The target is a copper-binding protein from Burkholderiales.

Target sequence: MKHLITVAGLAIYCLGMNPVQAHGNAKPQHGGIVQKANDLSFELVVQADGATIYMMDHDKPMATKGITGKLTVLQGTKKSEADIKEGGDNTLRVMGVNLGKGDKLVAALSNVNGKSMTVRFTIK

Starting minibinder sequence: DPDYSEEVQFFVFAAVSMALSQPSSRRALRRMFRDMAKDYPGDDYDEEGLEDAFRYFLRRLRRARRAQ

Structure prediction before any mutation:
């Protein structure tokens, strides 16, 4: 009984972005990549040595105080990680990574309305 | 690990990184893992596959803790 999918086929399928699904449901406000999860909106903006993630709850900024997490990055077969910290106001801040086109990211967050969650990004 | 796709391995890597950053009971780890798996778009897991992935996560977490 197979409950898991083989790497090569699934990776290609997950990277094959349908135009409708790749947009998500919100337009970027900071020139970043917007993804929705758990009725929240996350906009990731790449910076020289990391990223800033802006959180929104139904078109309102959501305070990030107390939220922590890990950003994991896949560049080809290379995996790396960096801490996600509150950045003030509605922002989360990640430092110590160089993000580039084609990178696959998972933001794993703690203490988001009392729950853990993930948000996936692919850098364009 | 040949039994798991690269996407599953990457997800489990993320979950282990999260678990190492804070102490958690086994019940809390299961809740965390299942919450993370629910938000991981594009995955098609039934209950048996999700539980198998959780056992894989625990093995990798144990290995990571020994390496600390």

Every structure and binding effect described here is predicted by computation, not measured.

## Mutant 1: E7D+A14I+E48D

In the starting binder, E7 on helix 1 forms a salt bridge with target R120, A14 on the same helix rests against target T72 and V106, and E48 on helix 3 touches target H3. E7D+A14I+E48D is predicted to diminish binding sharply. The mutant cannot be placed reliably on the target. A shorter acid at 7 or crowding at 14 could be responsible.

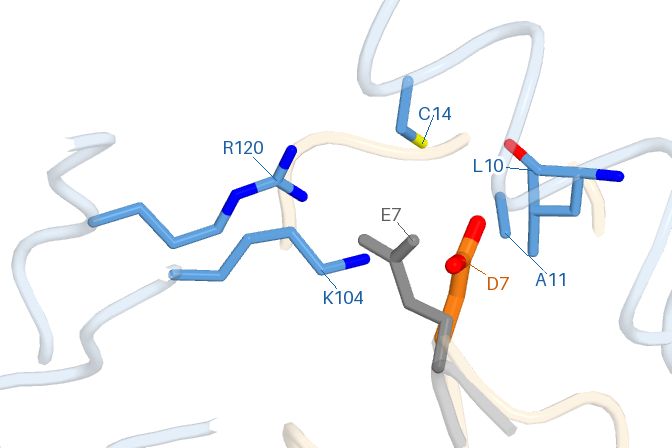
E7D on the earlier pose near target K104 and R120, with the old side chain gray, the new one orange and target residues blue. These views use one predicted model apiece and draw its polar contacts as dashes; the text goes by what most predictions agree on, which may be fewer bonds.

## Mutant 2: Y45V

Y45V replaces a binder loop tyrosine that only grazes target H3. The calculation disfavors it relative to the starting design. No dependable binding arrangement emerges, which so marginal a contact does not explain.

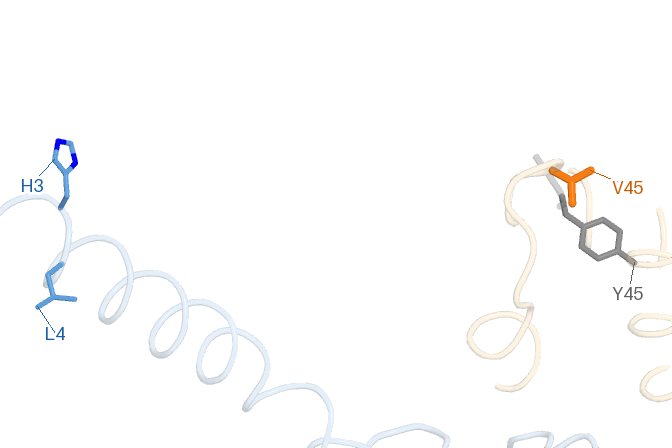
Y45V beside target H3 and L4.

## Mutant 3: F10L

F10L shrinks a helix 1 residue whose ring lies across target T72, V73, L74, K104, L105 and V106. It is predicted to boost binding greatly, and the mutant becomes the best design so far. Leucine contacts target L74, K79 and V106, while binder E6 gains a salt bridge to target K104 and binder M36 meets target S116 and M117. The smaller hydrophobic side chain may let the binder settle better against the target's strands.

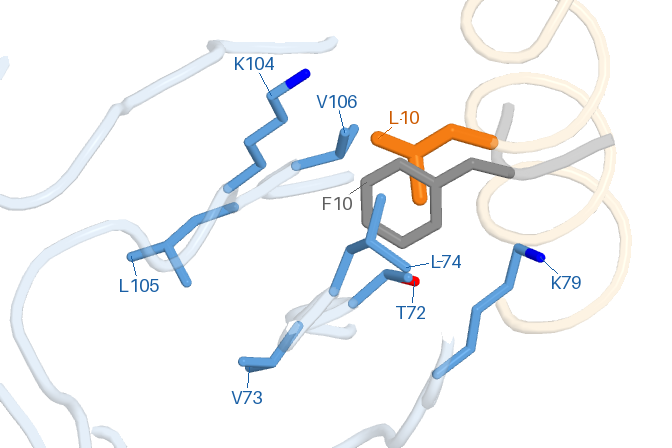
F10L among target T72, L74, K79 and V106.

## Mutant 4: L10A+A14D+M18I

L10A+A14D+M18I alters helix 1, where L10 touches target L74, K79 and V106, A14 touches V106, and M18 covers A108, L109 and S110. The combination is expected to hurt badly, and it yields no trustworthy complex. Trimming the leucine and putting a charge against a valine plausibly both undermine hydrophobic packing.

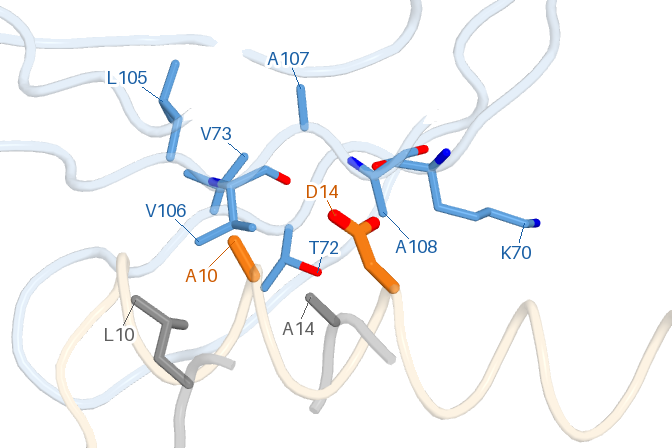
L10A and A14D on the earlier pose, near target T72, V106 and A108.

## Mutant 5: F13Y

F13Y adds a hydroxyl to a helix 1 ring that leans on target T72 and K79. The calculation strongly disfavors it. Tyrosine keeps only K79 and the binder shifts: its M36 loses a backbone hydrogen bond to target T118, and its Y40 leaves target V106 and R120. The cost may lie in these distant losses.

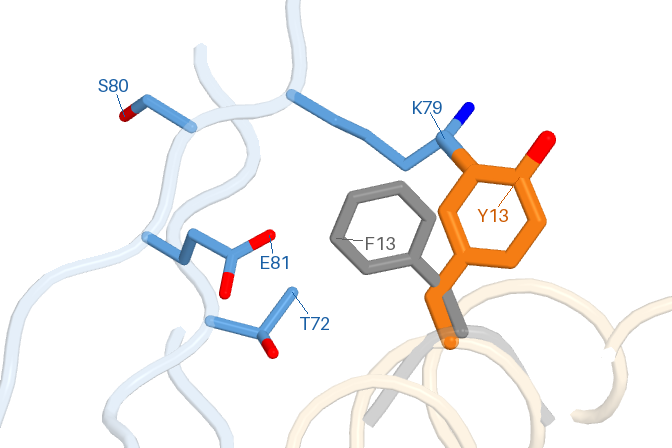
F13Y beside target T72, K79 and E81.

## Mutant 6: F13Y+M18L+R26E

F13Y+M18L+R26E changes binder F13, against target T72 and K79; binder M18, against target A108 through S110; and R26 on helix 2, which has no steady partner. Together they are expected to help, and all three join F10L in the best design so far. In a shifted pose, Y13 retains T72 and K79, L18 touches target G69 and A108, and E26 remains free. The tyrosine's effect appears to depend on its companions, but no single mutation can take the credit.

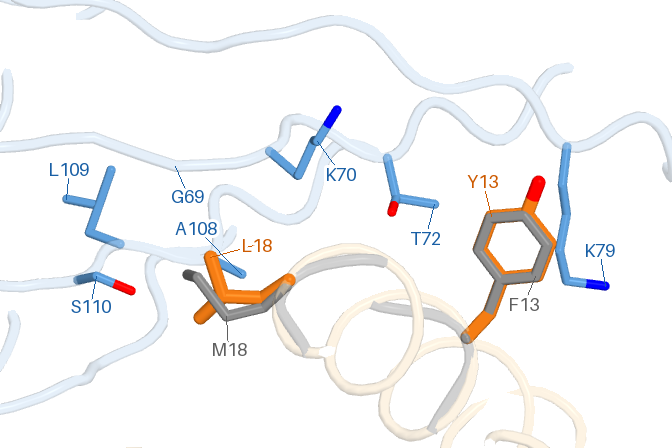
M18L and F13Y near target G69, T72, K79 and A108, with the old binder laid onto the new pose.

## Mutant 7: D43M

D43M replaces a binder loop aspartate that makes no lasting target contact. The calculation favors the mutation, and it is carried forward. Methionine finds no steady partner either, but the binder moves: its D35 and P41 gain target S116 and R120, respectively, while its F11 leaves T118 and its M36 leaves S116. Any benefit seems indirect, perhaps through the loop's shape.

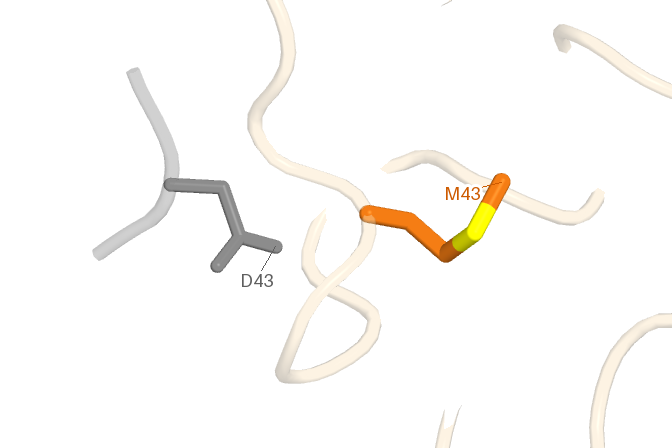
D43M, with the old binder laid onto the new pose and no target residue close enough to draw.

## Mutant 8: S21P

S21P swaps a helix 1 serine that brushes target K70. The mutation is predicted to diminish binding. Proline makes no stable target contact, and binder D35 and P41 lose target S116 and R120, though other contacts form. Lacking a backbone amide hydrogen, proline may disturb the helix.

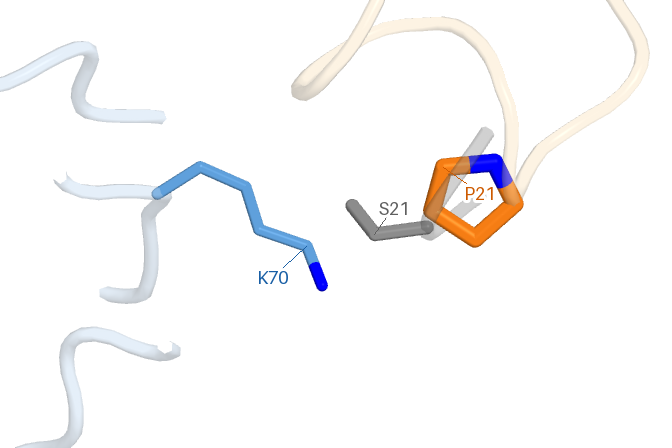
S21P near target K70.

## Mutant 9: L18E

L18E puts an acid where binder L18 nestles against target G69 and A108. It is expected to hurt considerably. Glutamate hydrogen bonds to target S110, but the pose moves, separating binder L10 from target K79 and binder S17 from target K70. The new bond probably cannot repay the lost nonpolar packing and the cost of stripping water from a charge.

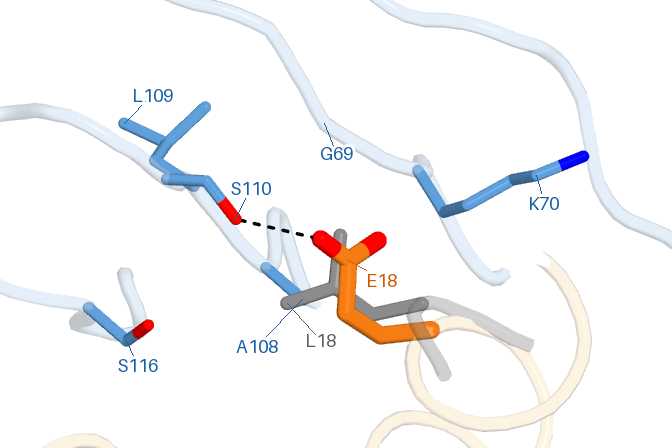
L18E among target G69, A108 and S110.

## Mutant 10: A14S

A14S adds a hydroxyl to the small helix 1 residue facing target V106. Predicted binding is essentially unchanged, so alanine stays. Serine keeps the V106 contact and hydrogen bonds to target T72. It seems small enough to fit, and its new bond may merely replace one with water.

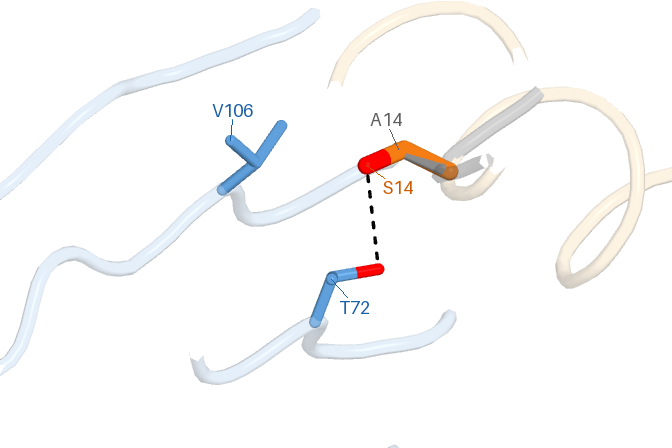
A14S beside target T72 and V106.

## Mutant 11: E7R+A14N+K38E

E7R+A14N+K38E changes binder E7, paired with target R120; binder A14, against target V106; and the loop residue K38, which skims target N38. The set is heavily disfavored by the calculation. N14 hydrogen bonds to target T72 and the backbone of K70 and A108, and E38 forms a salt bridge with target K115, but R7 brings positive charge close to R120. Repulsion, or the burial of a polar amide, may outweigh the added bonds.

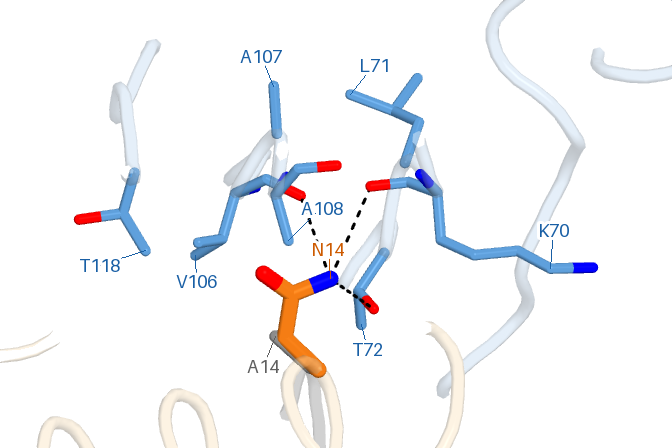
A14N among target K70, T72, V106 and A108.

## Mutant 12: L18M

L18M restores the binder's original methionine where leucine meets target G69 and A108. The calculation sees little difference, and leucine is retained. Methionine keeps both contacts and adds target K70. Either nonpolar side chain apparently suits this patch, so M18L alone is not an obvious explanation for mutant 6.

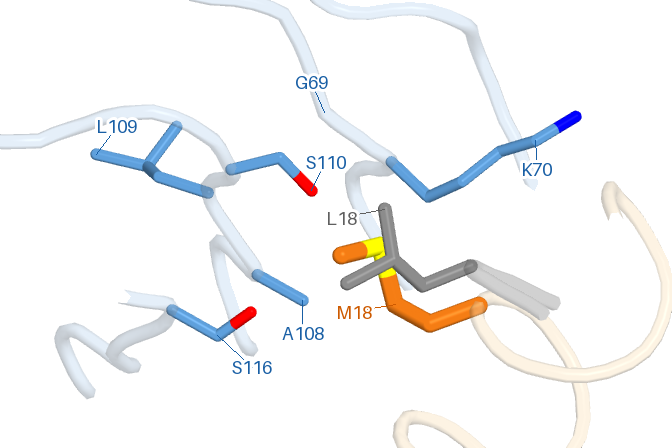
L18M near target G69, K70 and A108.

## Mutant 13: E7S+L10Y+L18V

E7S+L10Y+L18V alters the helix 1 residues facing target R120, the L74/K79/V106 patch and the G69/A108 patch, respectively. It is predicted to diminish binding severely, with no convincing placement of the binder. Serine cannot form the salt bridge, tyrosine returns bulk to position 10, and valine is short and less suited to a helix; any of these could contribute.

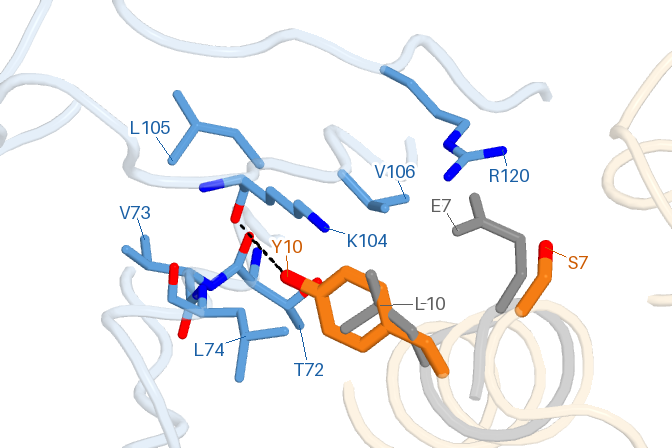
L10Y and E7S near target L74, V106 and R120.

## Mutant 14: A14W+L18E+S21Q

A14W+L18E+S21Q replaces binder A14, against target V106; binder L18, against target G69 and A108; and binder S21, just within reach of target K70. The calculation disfavors this by a wide margin and finds no reliable complex. L18E is already costly alone, and tryptophan probably overfills the space at 14.

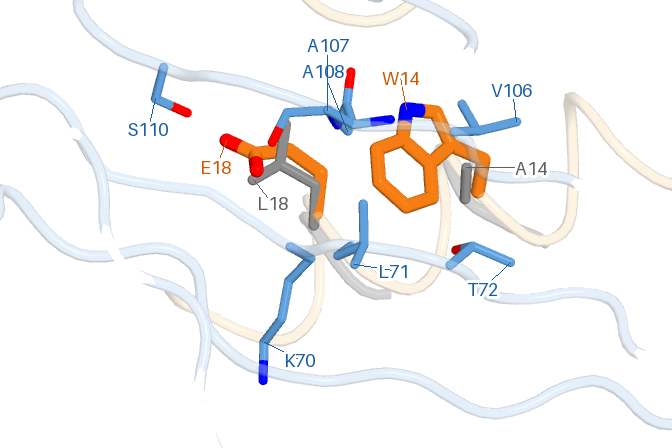
A14W and L18E on the earlier pose, near target T72, V106, A108 and S110.

## Mutant 15: L18M+Y40F+P41F

L18M+Y40F+P41F changes binder L18, on target G69 and A108, and two binder loop residues: Y40, on target V106, T118 and R120, and P41, on R120. The trio is expected to hurt. The pose shifts, M18 spreads over more of the target, and F40 retains V106 and R120 while making backbone hydrogen bonds to T118 and R120. F41 has no steady contact. Since L18M alone is neutral, the loop mutations are the likelier cause.

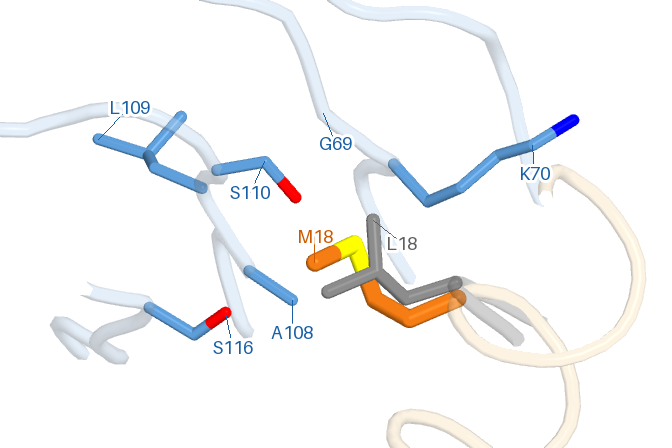
L18M among target G69, K70, A108, L109 and S110.

## Mutant 16: A14Y+D35Q+Y40W

A14Y+D35Q+Y40W enlarges binder A14, facing target V106; D35 on helix 2, facing target S116; and binder Y40, facing target V106, T118 and R120. These mutations are predicted to diminish binding greatly. The binder's position becomes uncertain, so crowding by the larger rings is only a plausible guess.

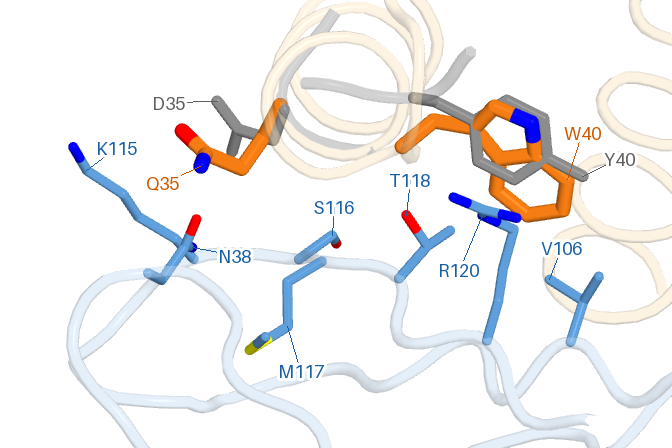
Y40W and D35Q on the earlier pose, near target V106, S116, T118 and R120.

## Mutant 17: F11M

F11M replaces a helix 1 ring in glancing contact with target T118. The change is expected to hurt. Methionine touches T118 just as lightly, so the contacts offer no explanation; the ring may instead support the binder's own fold.

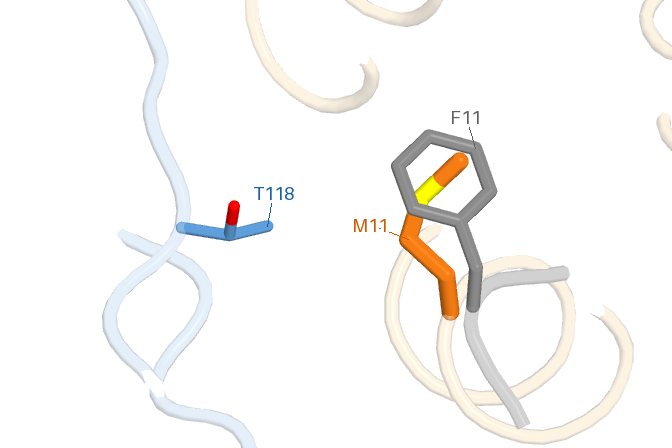
F11M beside target T118.

## Mutant 18: Y40E

Y40E puts an acid in place of the binder loop tyrosine lying across target V106, T118 and R120. It is strongly disfavored by the calculation. Glutamate forms a salt bridge with R120 but gives up V106 and T118, and binder M36 loses its backbone hydrogen bond to T118. The ring's broad surface appears to be worth more than an added charge pair.

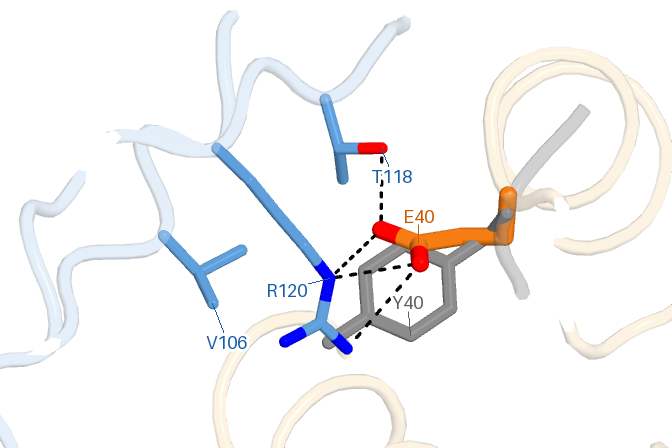
Y40E near target V106, T118 and R120.

## The final design

The best design overall is mutant 7, carrying F10L+F13Y+M18L+R26E+D43M. It is predicted to bind far better than the starting design, and its interface is modelled with confidence.

Final sequence: DPDYSEEVQLFVYAAVSLALSQPSSERALRRMFRDMAKDYPGMDYDEEGLEDAFRYFLRRLRRARRAQ

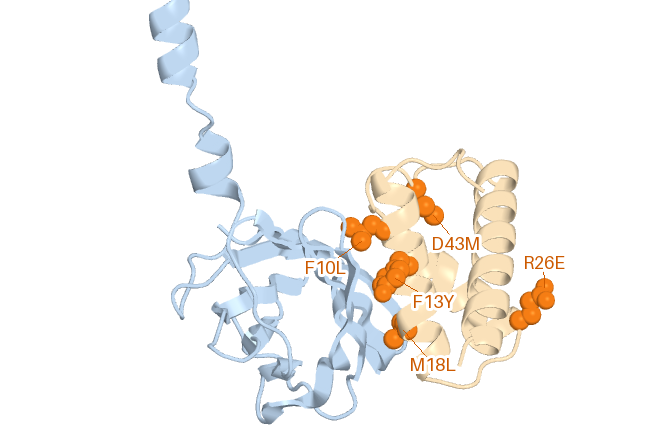
The final complex, with the target pale blue, the binder pale orange and the side chains that differ from the start as orange spheres.

## What this target wants

The predictions favor a largely nonpolar helix face laid against the target's strands. On the binder, that means leucine over phenylalanine at 10, against target L74, K79 and V106; a small alanine or serine at 14, over V106; and leucine or methionine at 18, by G69 and A108. An aromatic ring at 13 covers target T72 and K79, though tyrosine is favored only alongside other mutations. Toward target T118 and R120, the favored designs keep the binder's E7 salt bridge, M36 backbone hydrogen bond, Y40 ring and P41.

The calculations argue against glutamate at binder positions 18 and 40, proline at 21, and the ring removals F11M and Y45V. Larger residues at 14 and replacements of E7 also look risky, although they appear only in combinations. Extra hydrogen bonds and salt bridges are not expected to help when they cost nonpolar packing.